# Mutating an antibody Fv against an EthD domain-containing protein

The starting design is an antibody Fv whose heavy chain (HC) and light chain (LC) sit against a largely helical surface of an EthD domain-containing protein from Byssothecium circinans. All structures and outcomes here come from computer prediction, not laboratory measurement.

Target: MAFNDCDCIREYLARYPSHKVGFVVYRLTYKDDTEWAKFMDHLNAITRKKLERTSDDDLFASIDWSVQDDPSLDGLDTDQVRERFQQWVKDDSAGYDRKAASDVYPRHMACVAVDQSHVDMVLQDISSSDANYRPQAFVQLVSINRREYINDRKRDGYMFPDLRSLFPRIYSLLEAPGWESAYRDCM

Starting design: VH: QVQLVQSGAEVKKPGSSVKVSCKASGYALSRYAIHWVRQAPGQGLEWMGVINPFNGETDYNQRFKGRVTITADESTSTAYMELSSLRSEDTAVYYCARVMGIGRILAYWGQGTLVTVSS VL: DIVMTQTPLSLSVTPGQPASISCRSSRSLVNSRGNNQLHWYLQKPGQSPQLLIYKASNRDIGVPDRFSGSGSGTDFTLKISRVEAEDVGVYYCSQSLELPLTFGQGTKLEIK

Here is the predicted structure of the unmutated complex.
Amino acid sequence: MAFNDCDCIREYLARYPSHKVGFVVYRLTYKDDTEWAKFMDHLNAITRKKLERTSDDDLFASIDWSVQDDPSLDGLDTDQVRERFQQWVKDDSAGYDRKAASDVYPRHMACVAVDQSHVDMVLQDISSSDANYRPQAFVQLVSINRREYINDRKRDGYMFPDLRSLFPRIYSLLEAPGWESAYRDCM
Amino acid sequence: QVQLVQSGAEVKKPGSSVKVSCKASGYALSRYAIHWVRQAPGQGLEWMGVINPFNGETDYNQRFKGRVTITADESTSTAYMELSSLRSEDTAVYYCARVMGIGRILAYWGQGTLVTVSS
Amino acid sequence: DIVMTQTPLSLSVTPGQPASISCRSSRSLVNSRGNNQLHWYLQKPGQSPQLLIYKASNRDIGVPDRFSGSGSGTDFTLKISRVEAEDVGVYYCSQSLELPLTFGQGTKLEIK
């Protein structure tokens, strides 16, 4: 039987049926609320389309992007986002159950950071009517760890997944086999 | 549902080798590490080694001094453990176990394979 | 290698009464993220081990709430609030902080 990325997510939800899945999203651009809304609509549309391809669209209801939308986040760098995310995870893990899930729960392993350049690429992707156009939008995925191992070498703890691969593909790979597998998938 | 089904019991002579299979279903073999643990009659659990089928990396308990080889074949969804130069002390039930997530929590266990080493 | 020591090695309990099993490690089992890498397994007669408790205190799917785990660092406890006949078997603690994975000697639980 062909394995599907959603099967990993369903295994997690069987253990934690009330938990949400998906990455916490940090809004780092406050130029235009309409552009932001288009970005979020597109993220949701792509995600729903991916889930529909495998008849897993019921999982969409379990997704919570937990958008961090505060003007004080405008223009934060990667290390500053990581610090905010580490605190968010600490607060979310106050319950015993969530702390125990931390090394099986991709929502606590990485977050998404979205700046104006990422929004602009989505706006470009959605405006194209060319049949030969290839979507180019991506986002930053920021690890909870400052450094991560790739081929036994420590590398900076972030990557730039295509928006089309973010969920369920990259999300499930973080749960197993882990960061290196997700990183290689992005390349 | 995740399931690990192991090959049947074996009787072996000292000095020979045994290769135990562990067929996985309900997930992709390449996603999760597989550990091997054995239990001699009336004894506790002894870790033998691990394979990460994603990249083929292995790690072995030094007590076995190179007698253990763990492999995986994704095309058949089967992991293998081969123990060479068998001794009577190797008489045990051999288990495969799959981890939960990226950790080393042995969440799913095969049914076990009895290997008896006698002349 | 991290040595895991269980006490008692054998426990005989009247049905309905509590039981408590101690596990000690030769080194702290707290990893860099603050999680205790200590797990409990039950091996019922004639069966494979099964995961009961992971990361010191988290029950796996289907494990009754009469089982609870506690402790941190080097000292851990598994408690059964009211022992039932189906709880008979050998209980193992295990550490996963580093390879080789190591197990306690086991605690055999019997019904009086």
């Amino acid at each position: 039987m062909a394995f599907n990325d959603c099967d990993c997510i369903r295994e997690y939800l069987a253990r934690y049926p009330s938990h949400k899945v998906g990455f916490v999203v940090y809004r780092l651009t406050y130029k235009d609320d309409t552009e932001w809304a288009k970005f979020m609509d597109h993220l949701n549309a792509i995600t729903r389309k991916k889930l529909e391809r495998t008849s897993d669209d019921d999982l969409f209801a379990s997704i919570d992007w937990s958008v961090q939308d505060d003007p004080s986040l405008d223009g934060l760098d990667t290390d500053q986002v990581r610090e905010r995310f580490q605190q968010w995870v600490k607060d979310d893990s106050a319950g015993y159950d969530r702390k125990a899930a931390s090394d099986v729960y991709p929502r606590h392993m990485a977050c998404v950071a979205v700046d104006q350049s990422h929004v602009d690429m989505v706006l470009q992707d959605i405006s194209s009517s060319d049949a030969n156009y290839r979507p180019q939008a991506f986002v930053q995925l920021v690890s909870i760890n400052r450094r991560e191992y790739i081929n036994d070498r420590k590398r900076d703890g972030y990557m730039f997944p295509d928006l089309r691969s973010l969920f369920p593909r990259i999300y499930s790979l973080l749960e197993a086999p882990g960061w290196e597998s997700a990183y290689r998938d992005c390349m | 549902q995740v399931q690990l089904v192991q090959s049947g019991a074996e009787v072996k002579k000292p000095g020979s080798s045994v290769k135990v299979s562990c067929k996985a279903s309900g997930y992709a073999l390449s996603r999760y590490a597989i550990h091997w643990v054995r239990q001699a009659p009336g004894q506790g659990l002894e870790w033998m080694g691990v394979i990460n089928p994603f990249n083929g990396e292995t790690d072995y308990n030094q007590r076995f001094k190179g007698r253990v080889t763990i492999t995986a074949d994704e095309s058949t969804s089967t992991a293998y453990m081969e123990l060479s130069s068998l001794r009577s002390e190797d008489t045990a039930v051999y288990y495969c176990a799959r981890v939960m997530g990226i950790g080393r929590i042995l969440a799913y266990w095969g049914q076990g394979t009895l290997v008896t080493v006698s002349s | 290698d991290i040595v895991m020591t269980q006490t008692p090695l054998s426990l005989s309990v009247t049905p309905g009464q509590p039981a408590s099993i101690s596990c000690r490690s030769s080194r702290s089992l707290v990893n860099s993220r603050g999680n205790n890498q200590l797990h409990w397994y039950l091996q019922k007669p004639g069966q494979s081990p099964q995961l009961l408790i992971y990361k010191a205190s988290n029950r796996d799917i289907g494990v009754p709430d009469r089982f609870s785990g506690s402790g941190s660092g080097t000292d851990f406890t598994l408690k059964i609030s009211r022992v039932e006949a189906e709880d008979v078997g050998v209980y193992y603690c295990s550490q996963s902080l580093e390879l080789p994975l190591t197990f306690g000697q086991g605690t055999k639980l019997e019904i009086k």

Numbering runs sequentially along each chain. Antibody residues carry HC or LC, and all others belong to the target.

The HC loops cover target Asp5 to Arg15 and Ser172 to Ser181, while the LC reaches Ala14 to Tyr16 and Ala100 to Asp103. Each round is compared with the working design, the best so far.

## Round 1: HC asparagine 52 to glutamate

HC Asn52, in CDR-H2, has no stable contact with the target. What does an acid do here?

Result: The modelled interface deteriorates sharply, leaving no reliable pose, and the mutation is dropped. Direct contacts offer no explanation, though the asparagine may support its loop.

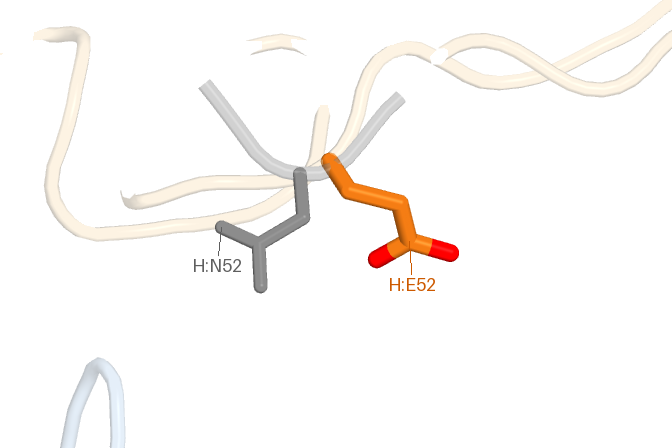
HC asparagine 52 to glutamate, with the old side chain gray and the new one orange; target residues, blue in these close-ups, are too distant to appear. Dashes in these pictures mark polar contacts in a single prediction; the description keeps to bonds found in a majority of the models.

## Round 2: LC aspartate 60 to glycine

LC Asp60, in CDR-L2, forms a salt bridge with target Arg15. What follows from removing its side chain?

Result: Computed binding goes down steeply, and the starting design stays. The antibody can no longer be placed with confidence. Glycine cannot pair with Arg15 and may also loosen the loop.

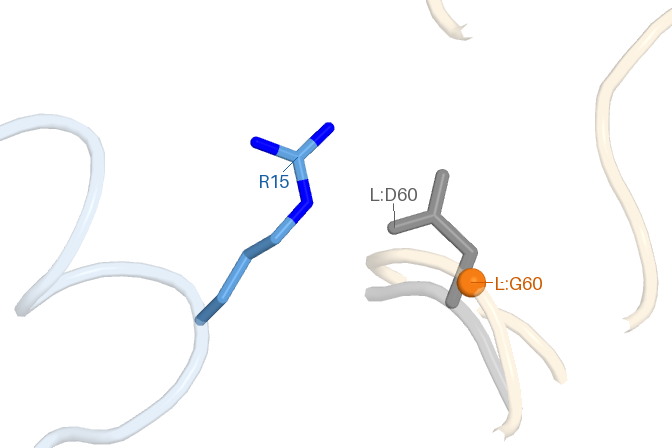
LC aspartate 60 to glycine, overlaid on the earlier pose, with target Arg15.

## Round 3: HC phenylalanine 54 to tyrosine, HC isoleucine 102 to lysine, LC asparagine 58 to tyrosine

HC Phe54 (CDR-H2) rests on target Pro177 and Ser181. HC Ile102 (CDR-H3) lies against Asp103 and Pro177 and shares a backbone hydrogen bond with Glu175. LC Asn58 (CDR-L2) grazes Asp97 and Ala100. How does the combination fare?

Result: It is predicted to stabilize the complex and becomes the working design. HC Tyr54 adds contact with Glu180 and a hydrogen bond to Arg184. HC Lys102 keeps the backbone bond but loses the packing, while LC Tyr58 spreads over Tyr96, Lys99 and Ala100. The broader aromatic coverage may help, but no single mutation can be credited.

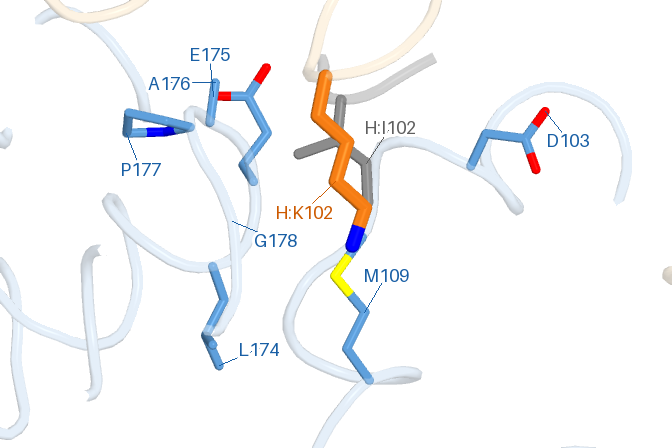
HC isoleucine 102 to lysine, with target Asp103, Met109 and Leu174 to Gly178.

## Round 4: HC serine 30 to alanine, HC tyrosine 32 to phenylalanine, LC serine 57 to methionine

In CDR-H1, HC Ser30 brushes target Pro177, while HC Tyr32 contacts Cys8, Glu175 and Ala176 and hydrogen-bonds to Glu175. LC Ser57 (CDR-L2) skims Tyr96. What happens when all three lose their hydroxyls?

Result: The modelled interface deteriorates, so none is kept. HC Ala30 and LC Met57 remain marginal, and HC Phe32 holds Cys8 and Ala176 but loses Glu175. The missing hydrogen bond is a likely cause, though it is not tested alone.

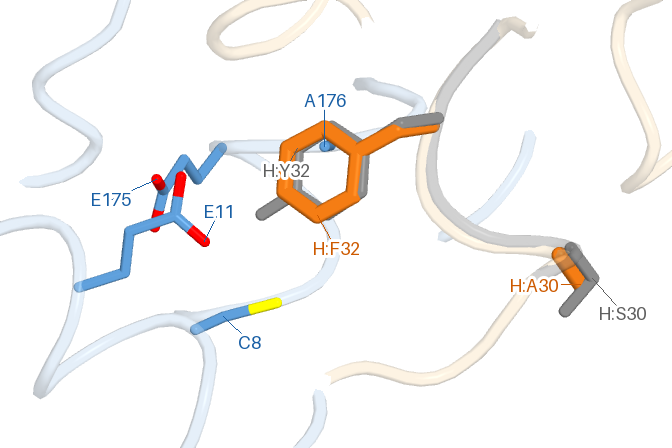
HC tyrosine 32 to phenylalanine and HC serine 30 to alanine, with target Cys8, Glu11, Glu175 and Ala176.

## Round 5: HC glycine 101 to phenylalanine

HC Gly101, in CDR-H3, lightly touches target Val104, Glu175 and Ala176. What does a large ring change?

Result: Computed binding holds about level, and the working design stands. HC Phe101 nestles against Tyr12, Arg15, Tyr16, Val104 and Glu175. However, HC Met100 loses Val104, HC Lys102 loses its backbone bond, and LC Asn35 loses a hydrogen bond to Asp103. Gains and losses appear to cancel.

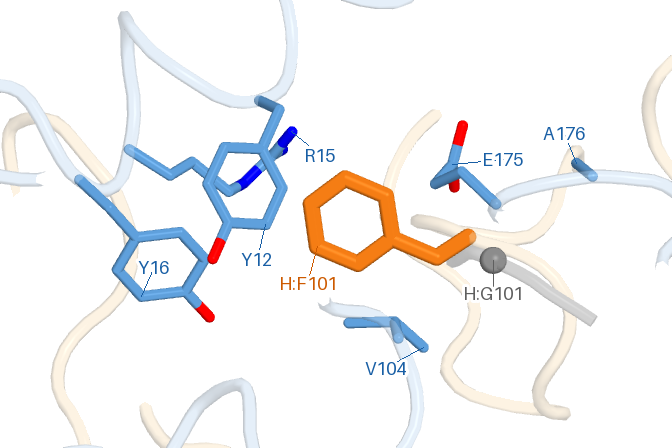
HC glycine 101 to phenylalanine, with target Tyr12, Arg15, Tyr16, Val104, Glu175 and Ala176.

## Round 6: LC arginine 33 to phenylalanine

LC Arg33, in CDR-L1, only just reaches target Asn145. How does an aromatic residue compare?

Result: The mutation is predicted to destabilize the complex and is discarded. LC Phe33 finds no lasting partner, and nearby LC Asn35 loses its bond to Asp103. This edge of the interface may prefer a polar side chain.

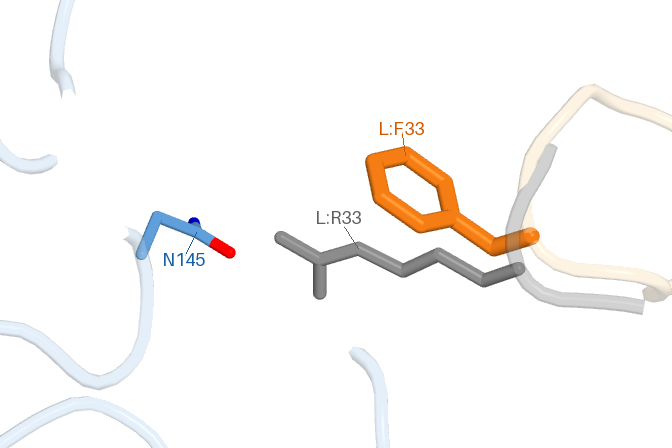
LC arginine 33 to phenylalanine, with target Asn145.

## Round 7: HC arginine 104 to asparagine

HC Arg104, in CDR-H3, makes no consistent target contact. Does a shorter, neutral residue matter?

Result: Computed binding goes down, so the arginine stays. HC Asn104 makes no stable contact either, yet HC Tyr54 loses Arg184 and LC Lys55 loses a hydrogen bond to the Lys99 backbone. The effect seems indirect, perhaps through loop shape or charge.

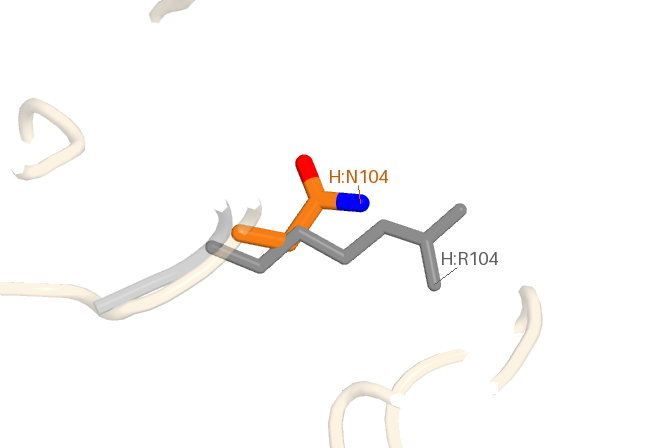
HC arginine 104 to asparagine, with no target residue near enough to draw.

## Round 8: LC asparagine 35 to arginine

LC Asn35, in CDR-L1, hydrogen-bonds to target Asp103. What does a positive charge do opposite this acid?

Result: The modelled interface deteriorates, and the asparagine is retained. LC Arg35 does form a salt bridge with Asp103, but the backbone bond between HC Lys102 and Glu175 disappears. The longer side chain may nudge neighboring loops out of position.

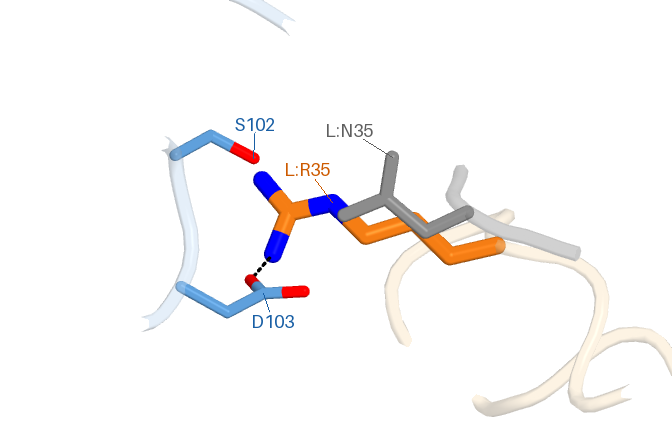
LC asparagine 35 to arginine, with target Ser102 and Asp103.

## Round 9: HC alanine 28 to proline, HC arginine 98 to glycine, LC aspartate 60 to serine

HC Ala28 (CDR-H1) now only grazes target Phe3. HC Arg98 (CDR-H3) forms a salt bridge with Glu11, and LC Asp60 forms one with Arg15. How does the complex respond?

Result: The set is predicted to destabilize it severely and is rejected. No dependable pose emerges. Losing both salt bridges is the likely reason, in line with round 2, but the three effects cannot be separated.

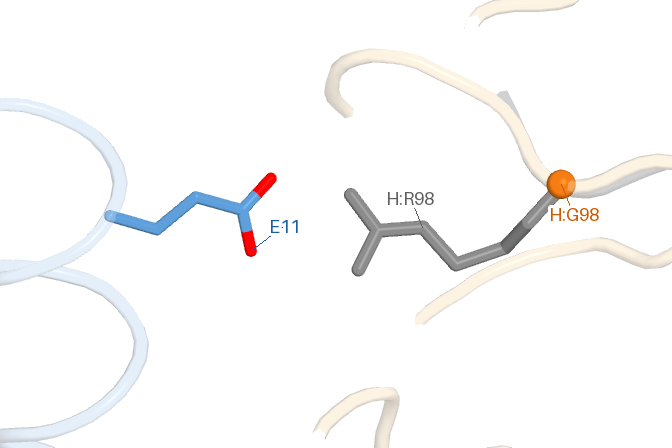
HC arginine 98 to glycine, overlaid on the earlier pose, with target Glu11.

## Round 10: HC tyrosine 32 to aspartate

HC Tyr32 lies against target Cys8 and Ala176, with its hydrogen bond to Glu175. What happens with a small acid instead?

Result: Computed binding goes down drastically, and the tyrosine stays. The pose becomes uncertain. Aspartate removes the ring and would bring negative charge near Glu11 and Glu175, so lost packing and repulsion probably combine.

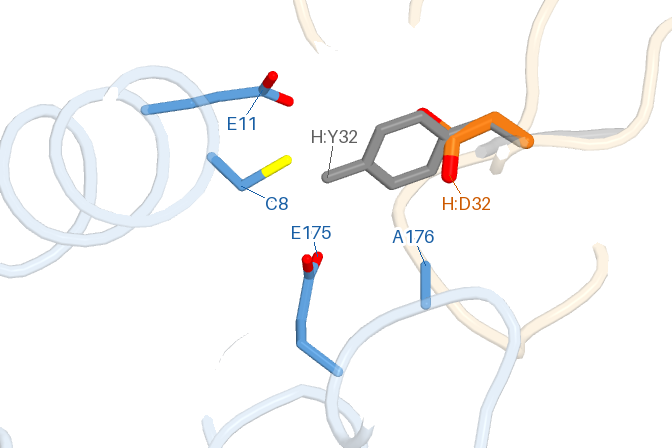
HC tyrosine 32 to aspartate, overlaid on the earlier pose, with target Cys8, Glu11, Glu175 and Ala176.

## Round 11: HC leucine 29 to phenylalanine

HC Leu29, in CDR-H1, has no regular contact with the target. What does extra bulk do here?

Result: The modelled interface improves, and the mutation joins the working design. HC Phe29 makes no stable contact itself, but HC Arg31 gains packing against Ala176, HC Tyr54 against Leu173 and HC Lys102 against Gly178. HC Tyr54 gives up Arg184, and HC Met100 gives up Val104. The ring may reposition the loops from within.

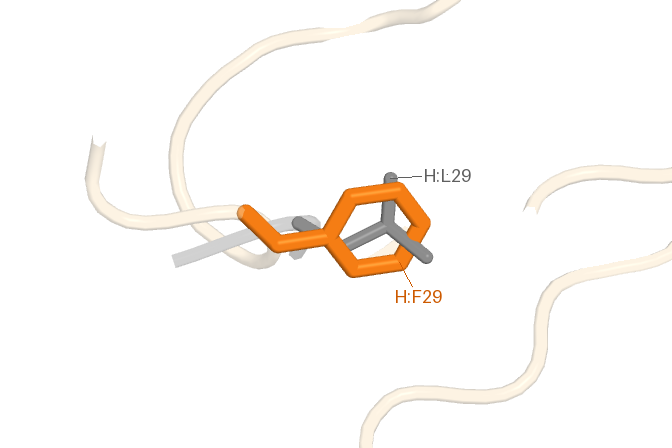
HC leucine 29 to phenylalanine, with no target residue close enough to show.

## Round 12: HC asparagine 52 to glutamate

HC Asn52 now brushes target Pro177. How does glutamate fare in this background?

Result: Computed binding again goes down steeply, and the mutation is discarded. HC Glu52 has no stable partner, and the new contacts with Leu173 and Gly178 vanish. In both attempts, the acid may disturb CDR-H2 or clash electrostatically with this acidic part of the target.

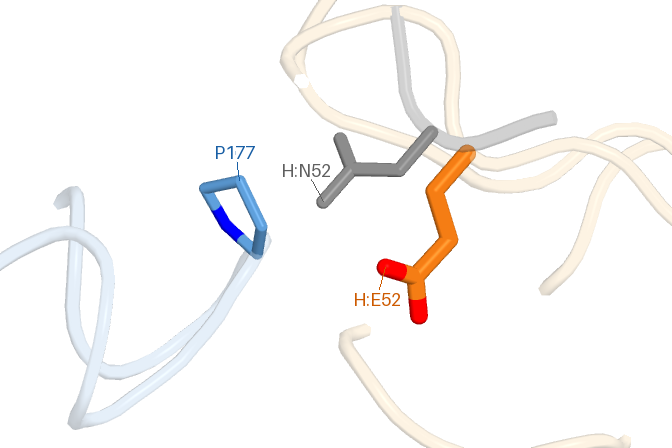
HC asparagine 52 to glutamate, with target Pro177.

## Round 13: HC tyrosine 54 to alanine

HC Tyr54 now covers target Leu173, Pro177 and Ser181 and hydrogen-bonds to Arg169. What is the effect of trimming it?

Result: The modelled interface deteriorates greatly, so the tyrosine remains. HC Ala54 scarcely reaches Pro177, and HC Lys102 loses Gly178. A methyl group seems too small for a patch that phenylalanine and tyrosine can both span.

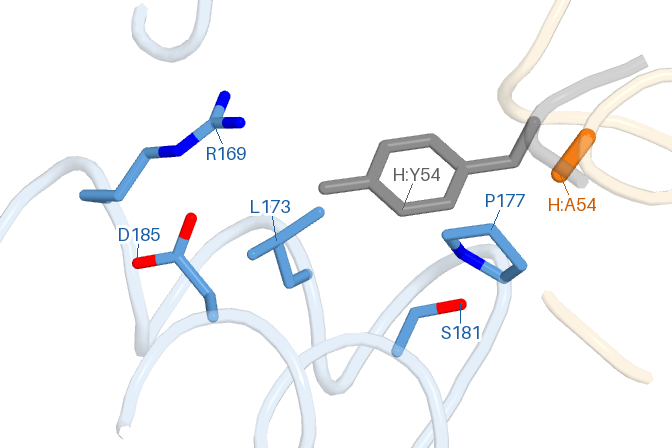
HC tyrosine 54 to alanine, with target Arg169, Leu173, Pro177, Ser181 and Asp185.

## Round 14: HC glycine 101 to phenylalanine

HC Gly101 still skims target Val104, Glu175 and Ala176. What does the ring do with HC Phe29 present?

Result: This time it is predicted to stabilize the complex and is carried forward. HC Phe101 meets the same residues as in round 5, but HC Lys102 keeps its backbone bond, and only the packing of HC Tyr32 against Glu175 is lost. HC Phe29 may help the loops accommodate the ring.

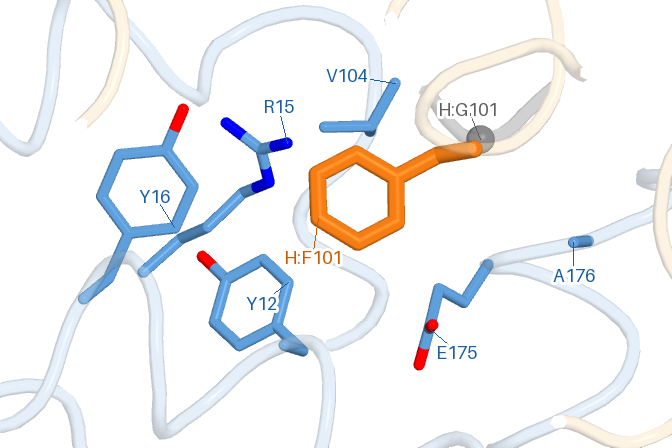
HC glycine 101 to phenylalanine, beside target Tyr12, Arg15, Tyr16, Val104, Glu175 and Ala176.

## Round 15: HC arginine 31 to proline

HC Arg31, in CDR-H1, forms a salt bridge with target Asp5, hydrogen-bonds to Ser172 and contacts Cys8, Leu173 and Ala176. It also sits near the like charge of Arg169. How does proline compare?

Result: Computed binding goes down sharply, and the arginine is kept. HC Pro31 retains only Ala176, and HC Tyr32 loses its bond to Glu175. The arginine's reach and polar bonds apparently outweigh any repulsion, and proline may also distort the loop.

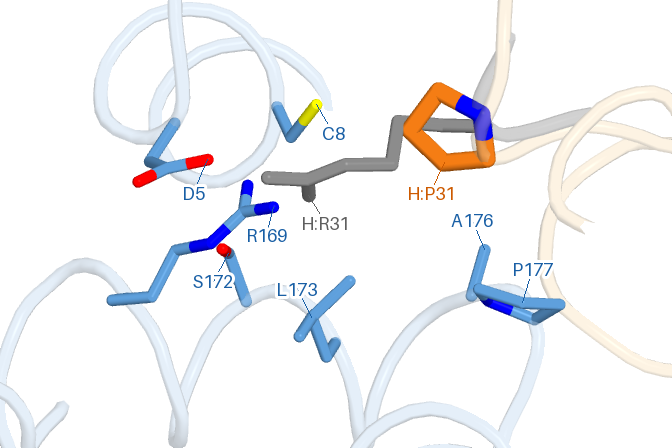
HC arginine 31 to proline, with target Asp5, Cys8, Arg169, Ser172, Leu173, Ala176 and Pro177.

## What this target wants

The best design comes from round 14. It carries HC Phe29, HC Tyr54, HC Phe101, HC Lys102 and LC Tyr58, and its confidently modelled interface is far better than the starting one.

Final design: VH: QVQLVQSGAEVKKPGSSVKVSCKASGYAFSRYAIHWVRQAPGQGLEWMGVINPYNGETDYNQRFKGRVTITADESTSTAYMELSSLRSEDTAVYYCARVMFKGRILAYWGQGTLVTVSS VL: DIVMTQTPLSLSVTPGQPASISCRSSRSLVNSRGNNQLHWYLQKPGQSPQLLIYKASYRDIGVPDRFSGSGSGTDFTLKISRVEAEDVGVYYCSQSLELPLTFGQGTKLEIK

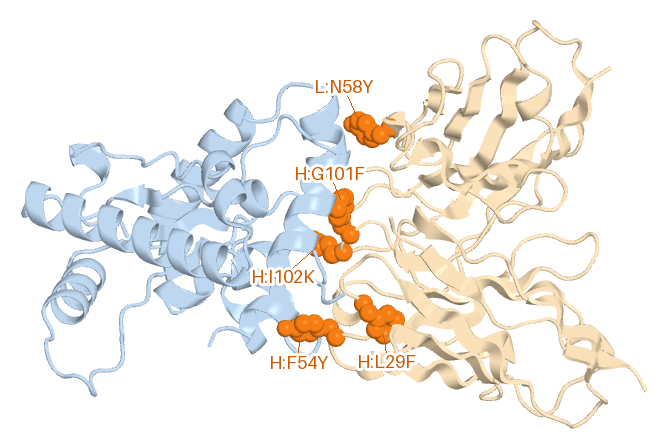
The whole final complex, with the target pale blue, the antibody pale orange and the mutated side chains as orange spheres.

The predictions favor complementary charges along the target's early residues: HC Arg31 for Asp5, HC Arg98 for Glu11 and LC Asp60 for Arg15. They also favor aromatic side chains: HC Tyr32 with its hydroxyl toward Glu175, HC Tyr54 across Leu173, Pro177 and Ser181, and, with HC Phe29 present, HC Phe101 against Tyr12, Arg15, Tyr16 and Val104. LC Tyr58 covers Tyr96, Lys99 and Ala100, though it is never tested alone.

Compact, polar LC Asn35 suits Asp103, and the backbone bond from HC Lys102 to Glu175 appears worth preserving. The predictions disfavor acids at HC 32 and HC 52, alanine at HC 54, proline at HC 31 and removal of the salt bridges. They also favor keeping LC Arg33 and HC Arg104, so a residue with little target contact is not necessarily free to change.